The starting design is an antibody Fv, with a heavy chain (HC) and a light chain (LC), set against a Pseudomonadota protein of the glyoxalase/bleomycin resistance protein/dioxygenase superfamily. The structures and binding effects described here are all computed predictions, not measurements.

Target sequence: MRLDHINISAPIDLLLEVRDFYCSVLGLREGHRPDFARSGFWLYADDQPLVHLVESNVHFESDSPHYLDHVAFRTENLNAVVDKLESLGVSYTKTHVPGGTMRQVFFRDPAGTGIEVNSNQ

Starting design: VH: EVQLVQSGAEVKEPGSSVKVSCKASGGIFDLFPISWVRQAPGQGLEWMGVIIVSDGRTNYAQKFQGRVTITADESTTTVYMELSSLRSDDTALYYCARKGPIVWIGDKPYRKPDPWGQGTLVTVSS VL: AIRMTQSPSSLSASVGDRVTITCRASQSIGRQLNWYQQKPGKAPKVLIYGASKLQSGVPSRFSGSGSGTDFTLTISRLQPEDFATYYCQQSSSLSYSFGGGTKVEIK

Numbering runs sequentially along each chain. Binder residues are marked HC or LC, and unmarked residues belong to the target.

The heavy chain makes most of the contacts. In CDR-H1, HC L31 and HC F32 rest on the target's helical L88. In CDR-H2, HC S54 and HC D55 meet R19. The long CDR-H3 lays HC I102, HC V103 and HC W104 across V90 and the stretch from R108 to G112, while LC L94 reaches D13.

## Trial 1: HC 54

The first substitution is S to N at HC position 54, where serine hydrogen-bonds to R19 and D20. When it is introduced, the predicted complex is weaker, and the starting design remains the working design. The variant has no reliable binding pose. Asparagine can also form hydrogen bonds, but may be too long to make them against this helix.

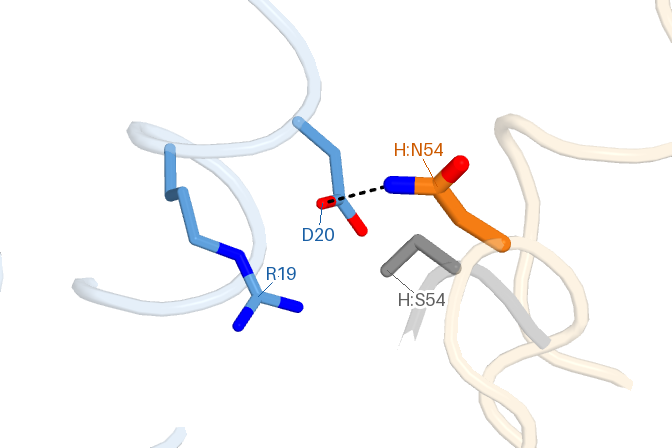
S to N at HC position 54 near R19 and D20, with the old side chain gray, the new one orange and target residues blue. Dashes in these pictures mark polar contacts in a single prediction; a bond that most other predictions lack is treated as absent in the text.

## Trial 2: HC 108 and 112

This trial changes K to E at HC positions 108 and 112 in CDR-H3. The first lysine has no lasting contact, and the second only grazes L88 and G89. With both in place, predicted binding falls, so neither is kept. No clear pose emerges. Two charge reversals may sit badly with a target surface rich in acids, though their effects cannot be separated.

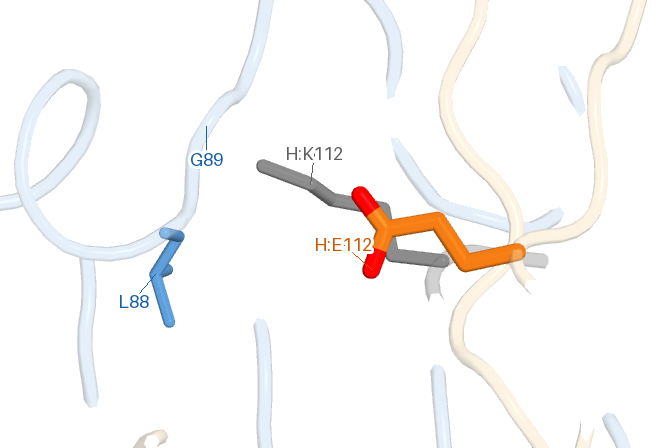
K to E at HC position 112, beside L88 and G89.

## Trial 3: HC 105 and LC 94

Here I to W at HC position 105 accompanies L to A at LC position 94. The isoleucine brushes S91, while the leucine packs against D13 and hydrogen-bonds to it through its backbone. The variant seems, by prediction, to bind less strongly than the working design, and is dropped. Its placement is uncertain. Tryptophan might crowd the loop, or alanine might give up useful packing.

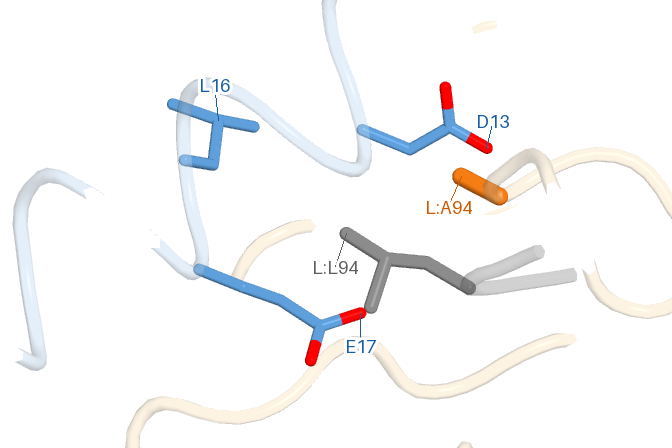
L to A at LC position 94, with D13, L16 and E17.

## Trial 4: HC 109

Next comes P to R at HC position 109, a CDR-H3 proline with no persistent target contact. Our computation predicts stronger binding, and this becomes the working design.

Arginine packs against E61, forms a salt bridge with it and hydrogen-bonds to the backbone of P110. Elsewhere, HC R57 meets L16, LC L94 meets E17, and the HC W104 backbone bonds to S91. The likely lesson is that a long, positive side chain here reaches an acidic loop that proline cannot.

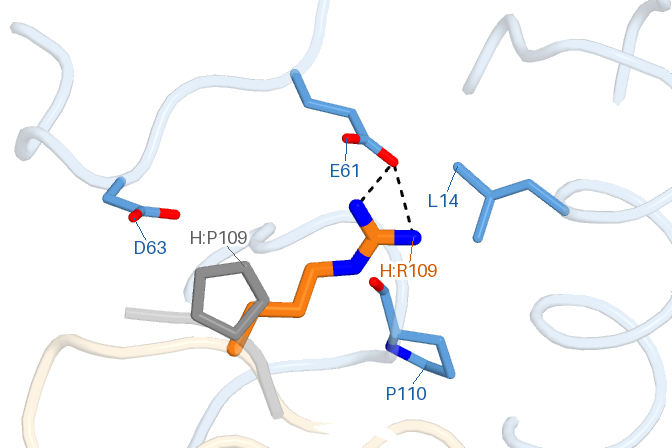
P to R at HC position 109, among L14, E61, D63 and P110.

## Trial 5: HC 54

This time the substitution is S to D at HC position 54, replacing the hydroxyl that bonds to R19 and D20. The modelled complex is weaker, so serine stays.

Aspartate forms a salt bridge with R19 and touches L16, but the pose shifts. Despite new contacts with D20 and E17, HC L31 and HC F32 both leave L88. Since asparagine also fares worse, serine's small size probably matters more than an added charge pair.

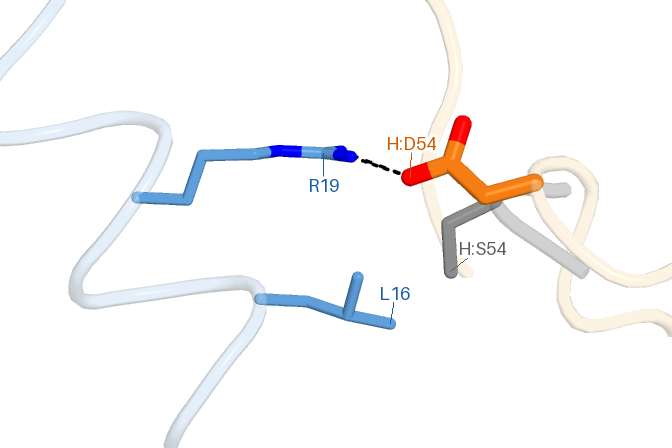
S to D at HC position 54 near L16 and R19, with the old binder laid onto the new pose.

## Trial 6: HC 103

Now we try V to P at HC position 103, whose valine packs against V90. With proline in place, predicted binding falls sharply, and valine is retained. No convincing pose is found. Proline restricts the backbone and removes its amide hydrogen, which could distort this closely fitted part of CDR-H3.

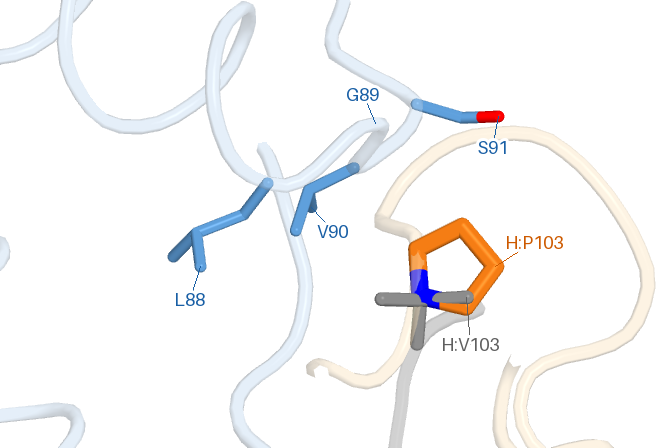
V to P at HC position 103 near L88, G89, V90 and S91, with the variant laid onto the earlier design's pose.

## Trial 7: HC 102, LC 93 and LC 94

This trial combines I to P at HC position 102, S to T at LC position 93 and L to E at LC position 94. The isoleucine rests on P110, the serine skims D13, and the leucine contacts D13 and E17. The variant is expected to bind far less strongly than the working design, and is set aside.

It has no dependable pose. Glutamate beside two target acids is one plausible cause and proline in CDR-H3 is another, but neither is tested alone.

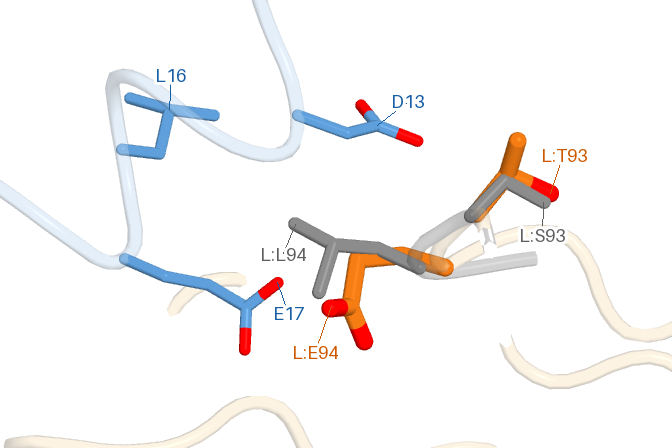
L to E at LC position 94 and S to T at LC position 93 near D13, L16 and E17, with the variant laid onto the earlier design's pose.

## Trial 8: HC 101

The substitution is P to K at HC position 101, where proline lightly touches L88. The computation predicts weaker binding, so the working design stands.

Lysine finds no stable partner. HC K99 gains a salt bridge with D13, but HC F32 loses L88, and HC W104 loses D63 and S91. A charged side chain may be a poor neighbor for the nonpolar L88.

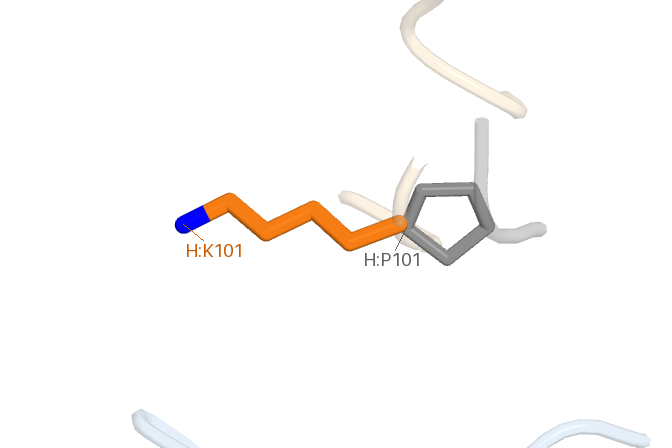
P to K at HC position 101, with the old binder laid onto the new pose and no target residue close enough to draw.

## Trial 9: HC 99

Next is K to R at HC position 99, a CDR-H3 lysine with no steady contact in the working design. When arginine is introduced, the predicted complex is about as tight, and lysine stays. Arginine just reaches E17, while LC L94 loses its packing there. Keeping the same charge apparently changes little.

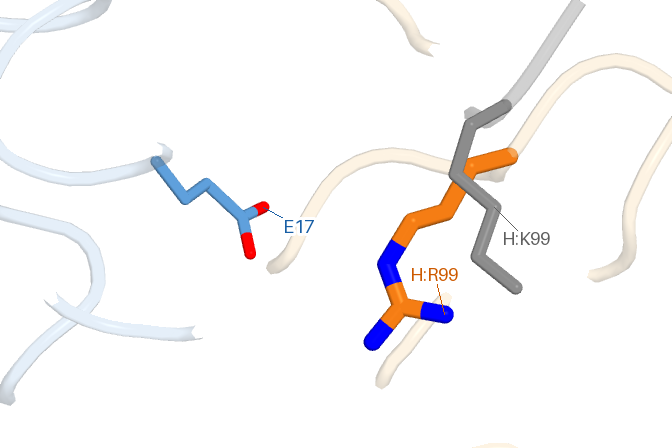
K to R at HC position 99, beside E17.

## Trial 10: HC 102 and 104

This trial pairs I to L at HC position 102 with W to F at HC position 104. Isoleucine sits on P110. Tryptophan packs against D63, R108 and G112, and hydrogen-bonds to S91 and the D109 backbone. With the pair in place, predicted binding rises, and both join the working design.

Leucine keeps P110 and adds E17. Phenylalanine loses the D109 bond but preserves the packing, and its backbone pairs with that of S91. HC R109 gains a salt bridge to D63, though HC R57 leaves L16 and LC L94 leaves E17. The loop may seat better with these shapes, but the credit belongs to the pair.

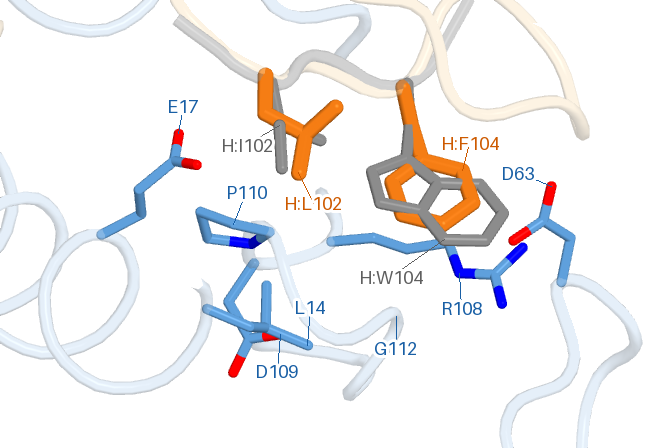
W to F at HC position 104 and I to L at HC position 102, with L14, E17, D63, R108, D109, P110 and G112.

## Trial 11: HC 31

In CDR-H1 we try L to F at HC position 31, where leucine packs against D20 and L88. The modelled variant seems to bind more strongly than the working design, and takes its place.

The phenylalanine itself shows no steady contact at this stage. HC F104 adds packing on D109 while losing a hydrogen bond to S91, and LC L94 regains E17. These contacts do not clearly explain the gain.

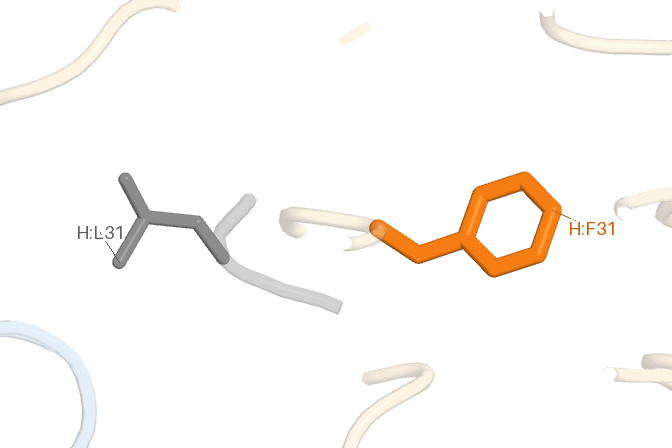
L to F at HC position 31, with the old binder laid onto the new pose and no target residue close enough to draw.

## Trial 12: HC 30, 104 and 106

The substitutions are D to H at HC position 30, F to N at HC position 104 and G to T at HC position 106. Aspartate makes no regular contact, phenylalanine packs against D63, R108, D109 and G112, and glycine's backbone bonds to S91. Binding is predicted to weaken greatly, and none is kept.

The variant settles into no trustworthy pose. Losing the aromatic ring is a likely contributor, though threonine could also strain a backbone shape that glycine allows.

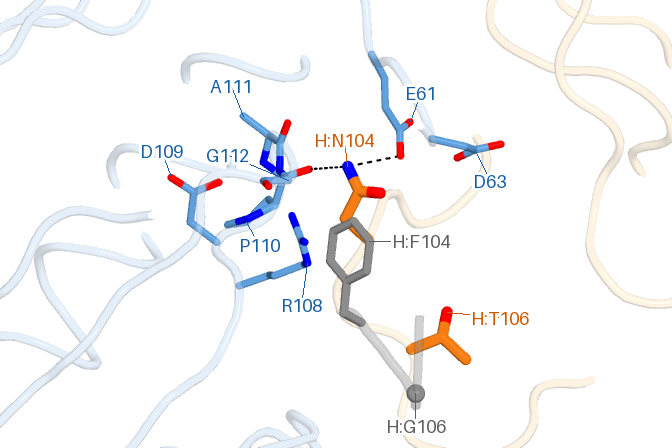
F to N at HC position 104 and G to T at HC position 106, near E61, D63 and R108 through G112.

## Trial 13: HC 33, HC 101 and LC 32

Here we combine P to R at HC position 33, P to Y at HC position 101 and Q to K at LC position 32. Only HC P101 has a consistent contact beforehand, now packing against L88. When these are introduced, the predicted complex is tighter, and all three enter the working design.

Arginine forms a salt bridge with D13 and bonds to its backbone. Tyrosine packs against E17 and L88 and bonds to the L88 backbone, while the new lysine rests on P11. HC K99 also pairs with D13, though HC F32 leaves L88 and HC L102 leaves P110. Positive charge near D13 and a ring beside L88 both look well matched, but no single substitution can claim the gain.

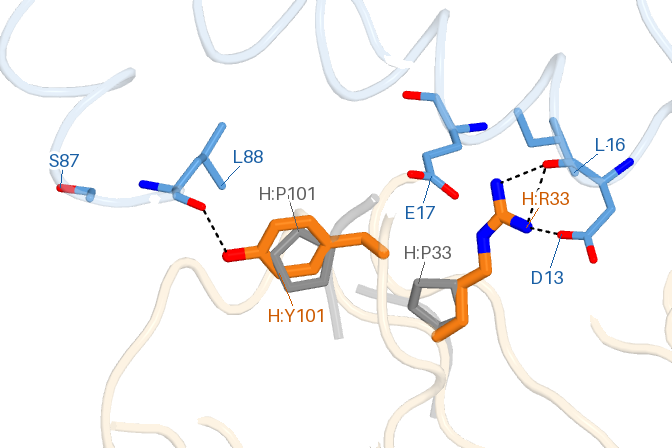
P to Y at HC position 101 and P to R at HC position 33, with D13, L16, E17, S87 and L88.

## Trial 14: HC 107

The substitution is D to N at HC position 107, where aspartate now only skirts D63 and R108. With asparagine in place, predicted binding stays level, and the working design is unchanged. Asparagine hydrogen-bonds to R108, while LC L94 loses its packing on D13. The negative charge here appears dispensable.

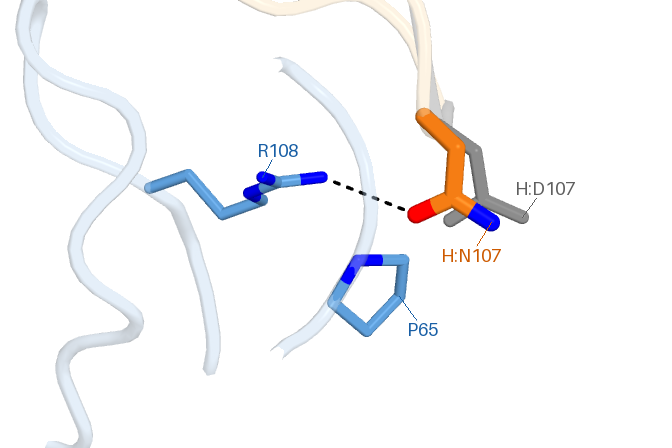
D to N at HC position 107, near P65 and R108.

## The resulting design

The best design comes from trial 13 and is predicted to bind far more strongly than the start, with a confidently modelled interface. It carries HC F31, R33, Y101, L102, F104 and R109, plus LC K32. In this complex, HC F31 does pack against D20, F21 and L88.

Final design: VH: EVQLVQSGAEVKEPGSSVKVSCKASGGIFDFFRISWVRQAPGQGLEWMGVIIVSDGRTNYAQKFQGRVTITADESTTTVYMELSSLRSDDTALYYCARKGYLVFIGDKRYRKPDPWGQGTLVTVSS VL: AIRMTQSPSSLSASVGDRVTITCRASQSIGRKLNWYQQKPGKAPKVLIYGASKLQSGVPSRFSGSGSGTDFTLTISRLQPEDFATYYCQQSSSLSYSFGGGTKVEIK

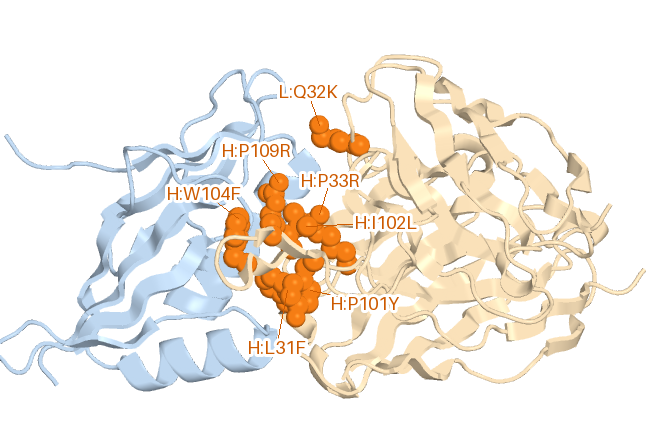
The whole final complex, with the target pale blue, the binder pale orange and side chains that differ from the start as orange spheres.

## What this target wants

The predictions favor positive side chains facing the target's acids: HC R109 at E61 and D63, supported by LC K53, and HC R33 and HC K99 at D13. They favor nonpolar or aromatic packing from HC F31 and HC Y101 around L88, HC L102 on E17, HC V103 on V90 and LC L94 beside D13. An aromatic ring at HC 104 suits the surface around R108 and G112, with the nearby backbone bonding to S91. At R19, they prefer a small serine at HC 54 beside the salt-bridging HC D55.

They disfavor asparagine or aspartate at HC 54, lysine at HC 101 and proline at HC 103. Combined substitutions give less certain warnings against adding acids to CDR-H3 or LC 94, shrinking LC L94, placing proline at HC 102, and giving up the ring at HC 104 or the glycine at HC 106.